An exposed tryptophan, set on a strand near a pair of aspartates, was the most distinctive residue of this site on an ankyrin repeat domain-containing protein from Heyndrickxia. The binder was a 76-residue minibinder.

Target sequence: MKKEPLNIEIIREFIVAAHGNFEEVKRLVSKEPDLIHSVINWGGDDWESGLGAAAHTGNKEIAVWLLENGARMDIFAAAMLGHLNIVKEILNVYPDVIHSKGPHGIPLIRHAQIGGECALPVYEYLKSIVPEVSNK

Starting binder sequence: MLTYKEMFELVEEDMDFDYDYDVDPEYEYVAEDQEAIMTDENGTKYRAFVAYLYKKDSDEPPEVLGVNYREIKENQ

Here is the predicted structure of the unmutated complex.
């Protein structure tokens, strides 16, 4: 049976929860599995998925859980999670992607930075290509 | 160790949000990520990474979207 479209209110709750509230993410998805693919527009060109929210906030456990439940990988999540080979191969084919911005205009290299120790190889790689990023 | 809800409330009440006055005015709303050291009522310290949304040129407080945090301990 075809379900009704999800309303914006439950989508917003899910996207907000994905910024750090793992218990709420699990609760919402258990009730409504189709939330995994949902995206919200915050205004203008600012679009955000649940995976995107987890990625720019460094919420590794949330990001991995969403991916294991069918979320679609992107370069921003790959950068935060430390998937150097994914990031390299995308940039080898589409080098201008290095200037891409994720949700809220947050740049690719910032995602690697928030990923911490596991993403350090990605951060160092991106720094070597764009050396003018300030450390302060 | 504070729960997520307790940390979220601490951030809403006590964090010193560092607004960027030079943010591009094309957006009515601006979302920012900011790192802060938070201290609970018992003196326990946390490193918190906070996502928040604010309206440009508004005197309303920002909306906290979420937080990622961990307790700061001597051997870390």
């Amino acid at each position: 049976m075809k379900k009704e479209p999800l309303n914006i209110e439950i989508i917003r709750e899910f996207i907000v929860a994905a910024h750090g509230n793992f218990e709420e993410v699990k609760r919402l998805v258990s009730k409504e599995p189709d939330l995994i693919h949902s995206v919200i527009n915050w205004g203008g060109d600012d679009w955000e998925s649940g995976l995107g929210a987890a990625a720019h906030t460094g919420n590794k456990e949330i990001a991995v859980w969403l991916l294991e439940n069918g979320a679609r990988m992107d370069i921003f999540a790959a950068a935060m999670l430390g998937h150097l080979n994914i990031v390299k191969e995308i940039l080898n084919v589409y080098p201008d992607v290095i200037h891409s911005k994720g949700p809220h205009g947050i740049p690719l290299i910032r995602h690697a930075q928030i990923g911490g120790e596991c993403a350090l190889p990605v951060y160092e790689y991106l720094k070597s290509i764009v050396p003018e990023v300030s450390n302060k | 160790m504070l729960t997520y809800k307790e940390m979220f409330e601490l951030v809403e009440e006590d964090m010193d949000f560092d607004y960027d006055y030079d943010v591009d005015p094309e957006y009515e709303y601006v979302a920012e990520d900011q790192e802060a050291i938070m201290t609970d009522e018992n003196g326990t310290k946390y490193r918190a990474f906070v996502a928040y949304l604010y309206k440009k040129d508004s005197d309303e407080p920002p909306e906290v979207l979420g937080v990622n945090y961990r307790e700061i301990k001597e051997n870390q």

In the starting model, three binder strands lay across a target surface that included the tryptophan, W42, and the histidines H19, H56 and H104, while a helix and a loop added further contacts. All structures, and the effect of each mutation, were predicted by computation and not measured. Each step mutated the parent sequence, meaning the best binder so far, and was compared with it.

## Step 1: L65W

L65W produced a large predicted loss. On the binder's third strand, L65 had rested against target H19 and W42, but with tryptophan the binder could not be placed reliably. The double ring was probably too bulky for the space beside these aromatic residues.

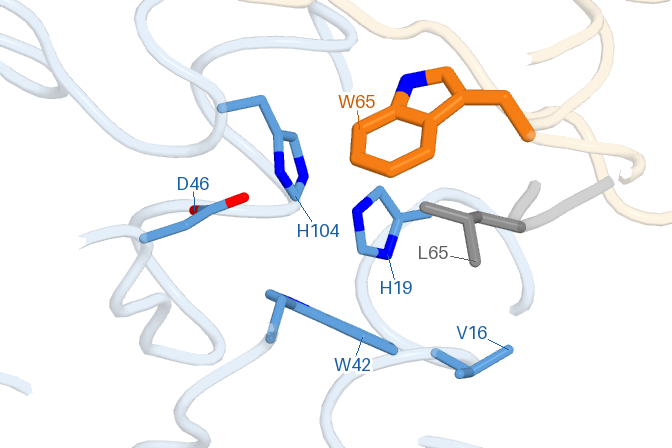
L65W laid onto the parent's pose, with the old side chain in gray, the new one in orange, and target V16, H19, W42, D46 and H104 in blue. In every panel, a dashed line is a polar contact in that particular model; the text counts only contacts that most of the models share.

## Step 2: A31K

A31K, on the first strand, ranked lower. Lysine kept alanine's contact with target H104, reached W42 and formed a salt bridge with D46, while binder Y27 stopped packing against target D45. Accommodating the long side chain may have cost more than its new contacts returned.

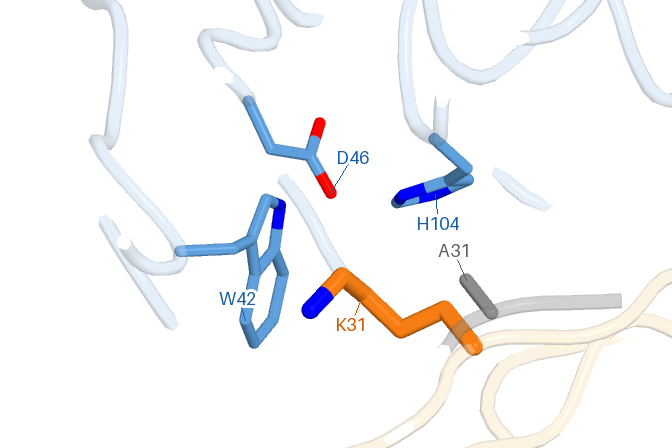
A31K beside target W42, D46 and H104.

## Step 3: N68D

The predicted effect of N68D was strongly negative. This third-strand asparagine had hydrogen-bonded to the backbone of target T57 and G58 and leaned on N59, whereas the variant had no dependable pose. Aspartate has a similar shape but its side chain cannot donate hydrogen bonds, a likely problem next to backbone carbonyls.

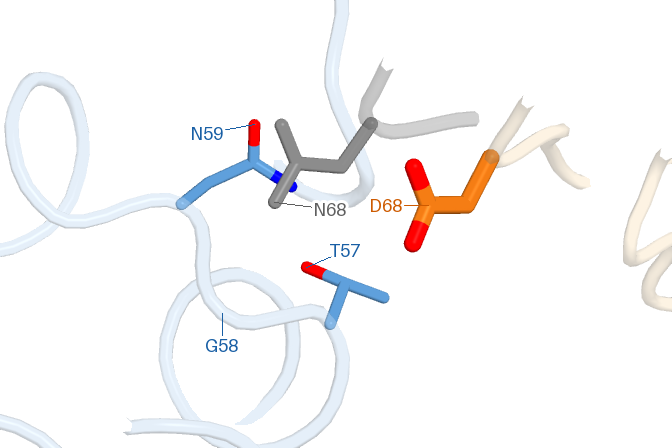
N68D with target T57, G58 and N59.

## Step 4: Y27R

Y27R gave a predicted gain and entered the parent sequence. The tyrosine, in a binder loop, had touched target D45 and hydrogen-bonded to it. Arginine formed a salt bridge there instead, and its positive charge plausibly suited this acidic stretch of the target.

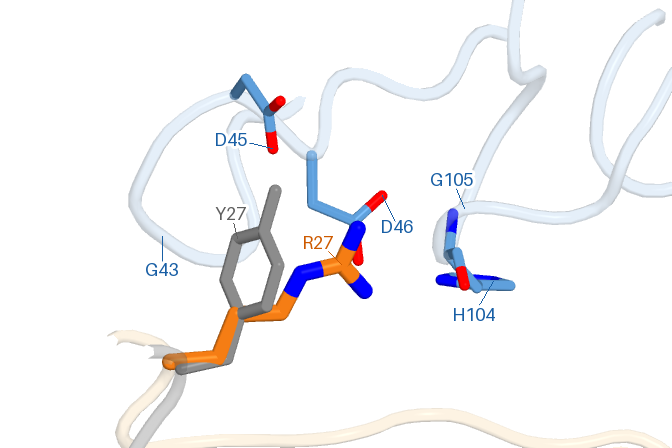
Y27R near target G43, D45, D46 and H104.

## Step 5: D33Q

With D33Q, the binder ranked far lower. D33 on the first strand had made a hydrogen bond to target H56, and glutamine left the binder's position uncertain. Although glutamine can also hydrogen-bond, it is longer and neutral, so either reach or charge may have mattered.

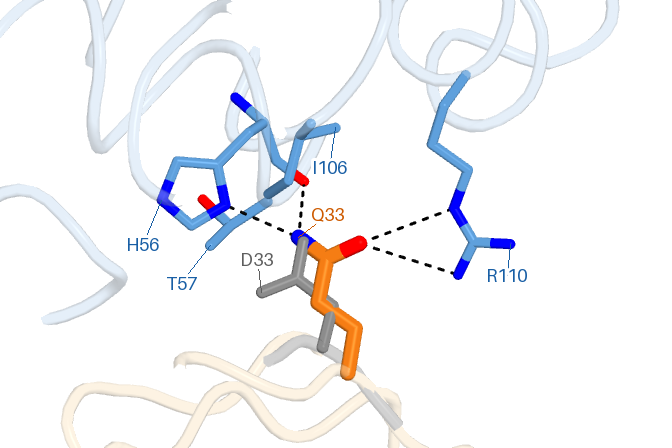
D33Q among target H56, T57, I106 and R110.

## Step 6: E32Q

E32Q had a positive predicted effect and was carried forward with Y27R. It removed a negative charge from the first strand, but neither glutamate nor glutamine made a consistent contact with the target. The contacts therefore did not explain the gain.

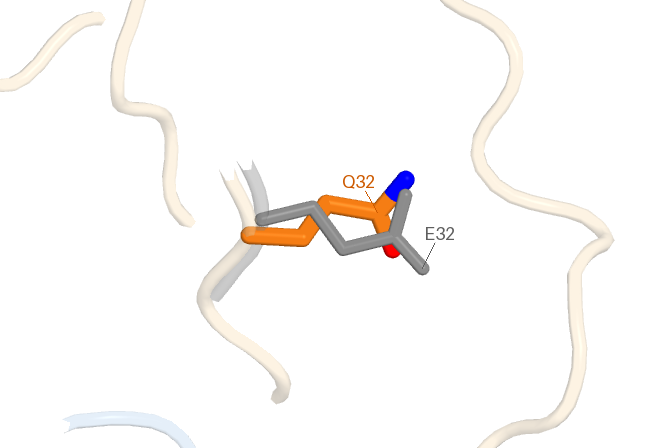
E32Q, with no target residue near enough to be drawn.

## Step 7: L53F

A large predicted loss followed L53F. The second-strand leucine had sat against target W42, and phenylalanine yielded no convincing complex. Aromatic rings often pair well with tryptophan, but here the larger, stiffer side chain probably did not fit.

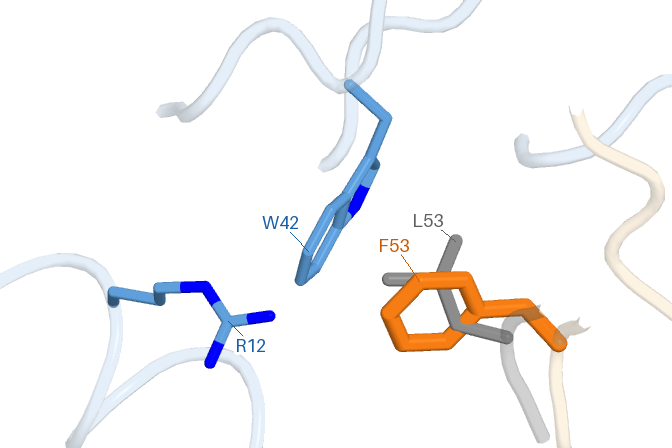
L53F alongside target R12 and W42.

## Step 8: E63Q

E63Q ranked lower than the parent sequence. E63 on the third strand had formed a salt bridge with target R12, while glutamine held no lasting contact. Because the two side chains are nearly the same size, the loss pointed to charge.

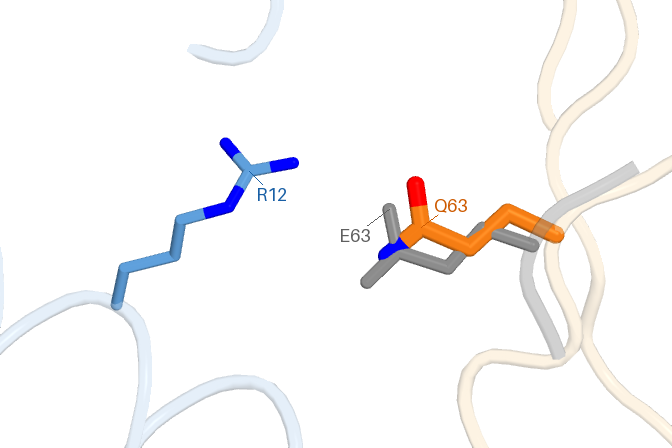
E63Q and target R12.

## Step 9: E63K

For E63K, the predicted loss was large. Lysine likewise gave up the salt bridge with target R12 and found no other partner. Reversing the charge was more damaging than removing it, consistent with repulsion from the arginine.

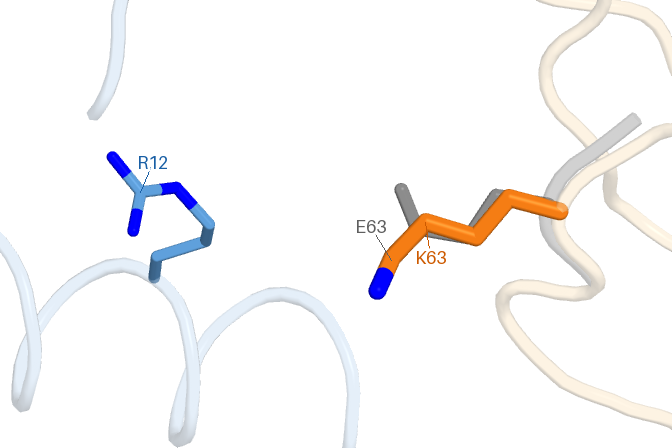
E63K near target R12.

## Step 10: R27N

R27N had a negative predicted effect. In the current parent sequence, the loop arginine formed salt bridges with target D45 and D46, and also lay against D46. Asparagine only grazed target G43 and G44, apparently lacking the length and charge to engage the aspartates.

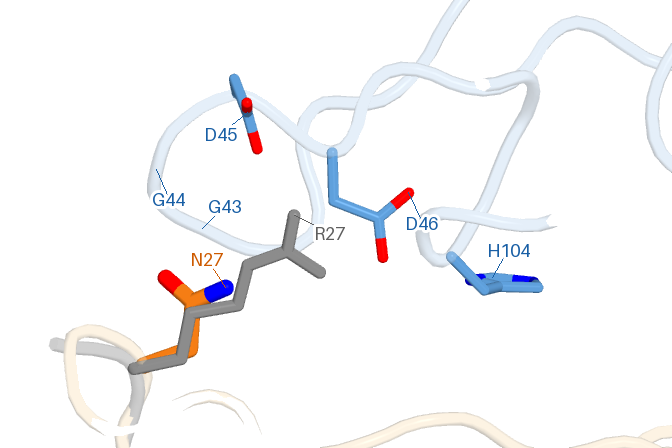
R27N with target G43, G44, D45 and D46.

## Step 11: Y4G

Y4G ranked far lower. Y4, on the binder's first helix, had covered G20 and N21 in a target loop, and without it no reliable binding arrangement emerged. Glycine removed that packing surface and may also have destabilized the helix.

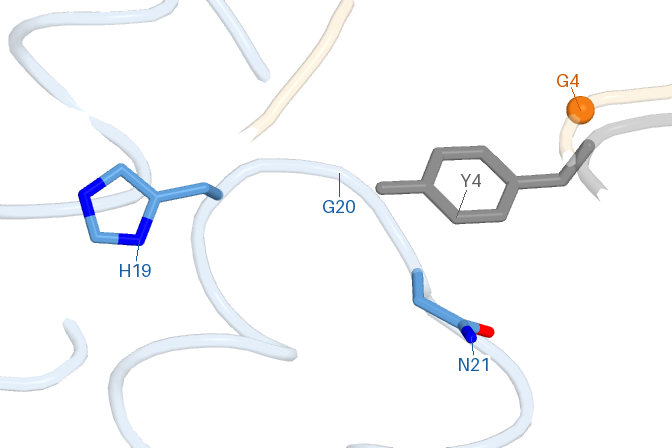
Y4G beside target H19, G20 and N21.

## Step 12: L65M

L65M left the ranking essentially unchanged, so leucine stayed. In this parent sequence, leucine contacted target H19, and methionine extended to V16 and W42 as well. A flexible chain seemed to fit where tryptophan had not, though its wider contact brought no predicted gain.

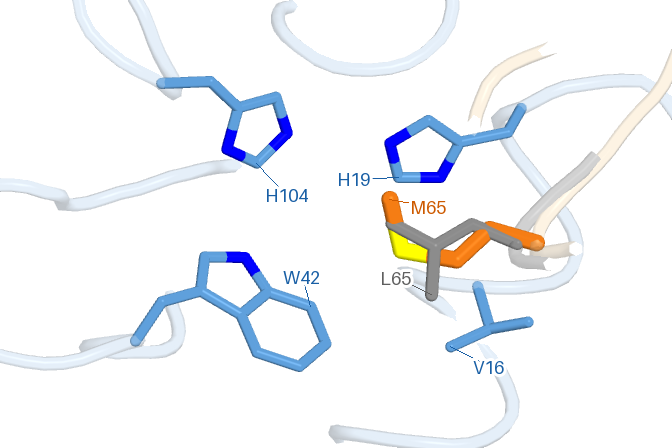
L65M among target V16, H19, W42 and H104.

## Step 13: R27Y

Restoring the original loop residue with R27Y caused a predicted loss. The salt bridges to target D45 and D46 gave way to a hydrogen bond with D45. Arginine had now outranked tyrosine both with and without E32Q, strengthening the case for a positive charge here.

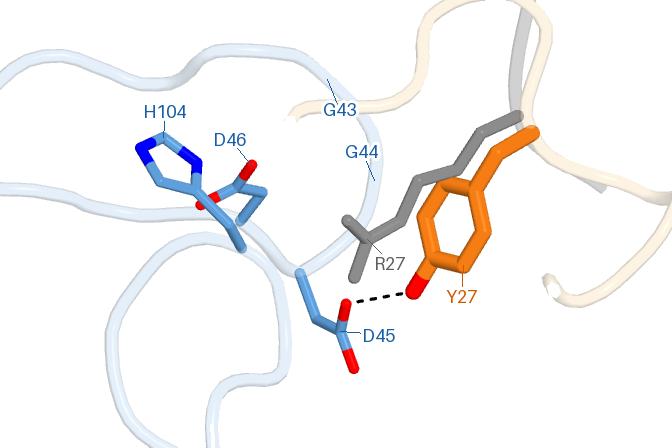
R27Y near target G43, G44, D45 and D46.

## Step 14: Y4L

Y4L was strongly negative in its predicted effect. Where the helix tyrosine had lain over target G20 and N21, leucine left the complex poorly defined. Leucine favors helices, so helix destabilization was an unlikely explanation for both this result and Y4G. Loss of the flat phenolic side chain fitted both.

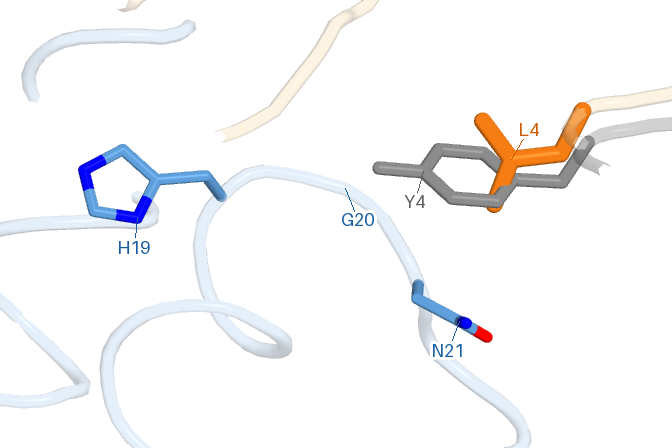
Y4L with target H19, G20 and N21.

## Step 15: A51H

A51H brought a large predicted loss. The alanine's methyl group, on the second strand, had sat directly against target H19, and the histidine variant could not be positioned with confidence. There was probably too little room for a ring.

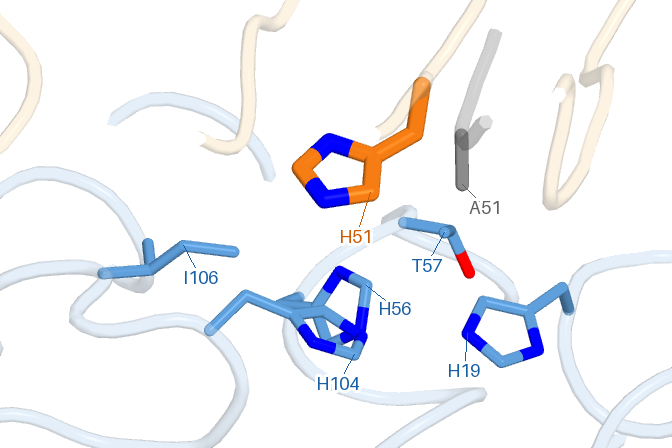
A51H among target H19, H56, T57, H104 and I106.

## Step 16: A31G

A31G ranked higher and was kept. Alanine on the first strand had rested on target H104, which glycine only brushed, so the contacts offered no clear reason for the gain. Given the loss with lysine, this position may have benefited from less bulk or a more flexible backbone.

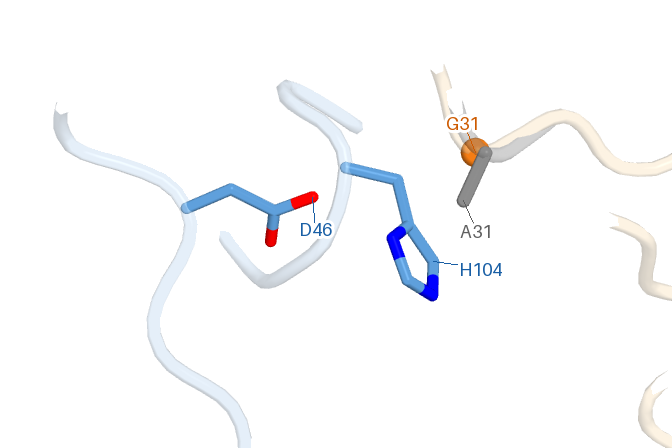
A31G beside target D46 and H104.

## The resulting binder

The best design was Y27R+A31G+E32Q. It ranked far higher than the starting sequence, and its interface was predicted with confidence.

Final binder sequence: MLTYKEMFELVEEDMDFDYDYDVDPEREYVGQDQEAIMTDENGTKYRAFVAYLYKKDSDEPPEVLGVNYREIKENQ

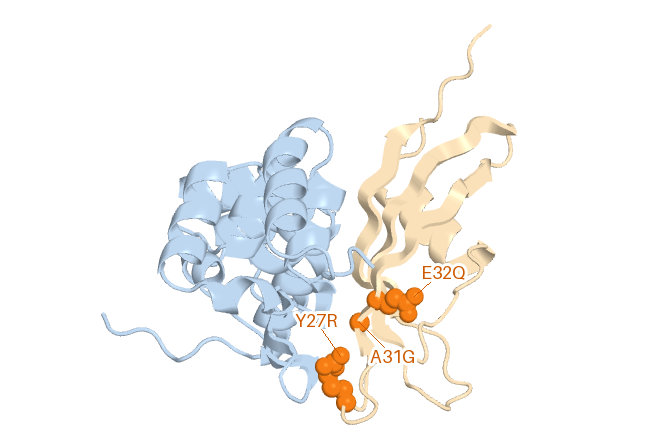
The whole final complex, with the target in pale blue, the binder in pale orange and the side chains that differ from the start as orange spheres.

## What the predictions favored

The modelled interface rested mainly on residues present from the start. Around target H19 and W42, the predictions favored nonpolar side chains of modest size: alanine at binder position 51, leucine at 53, and leucine or methionine at 65. Over target G20 and N21, they preferred the ring of binder Y4. Binder F49 lay against target T57 and I114, but was never mutated, so its importance remained untested.

Among the polar positions, the favored residues matched specific partners. Binder D33 hydrogen-bonded to target H56, and the amide of binder N68 to the target backbone at T57 and G58. Opposite charges paired binder E63 with target R12, and binder R27 with target D45. Glycine at 31 and glutamine at 32 were also preferred, despite little or no direct contact.

The changes to avoid, according to the predictions, were rings at binder positions 51, 53 and 65, a long lysine at 31, loss of the tyrosine at 4, loss of the matching charge at 27 or 63, and even the similar-looking polar replacements D33Q and N68D.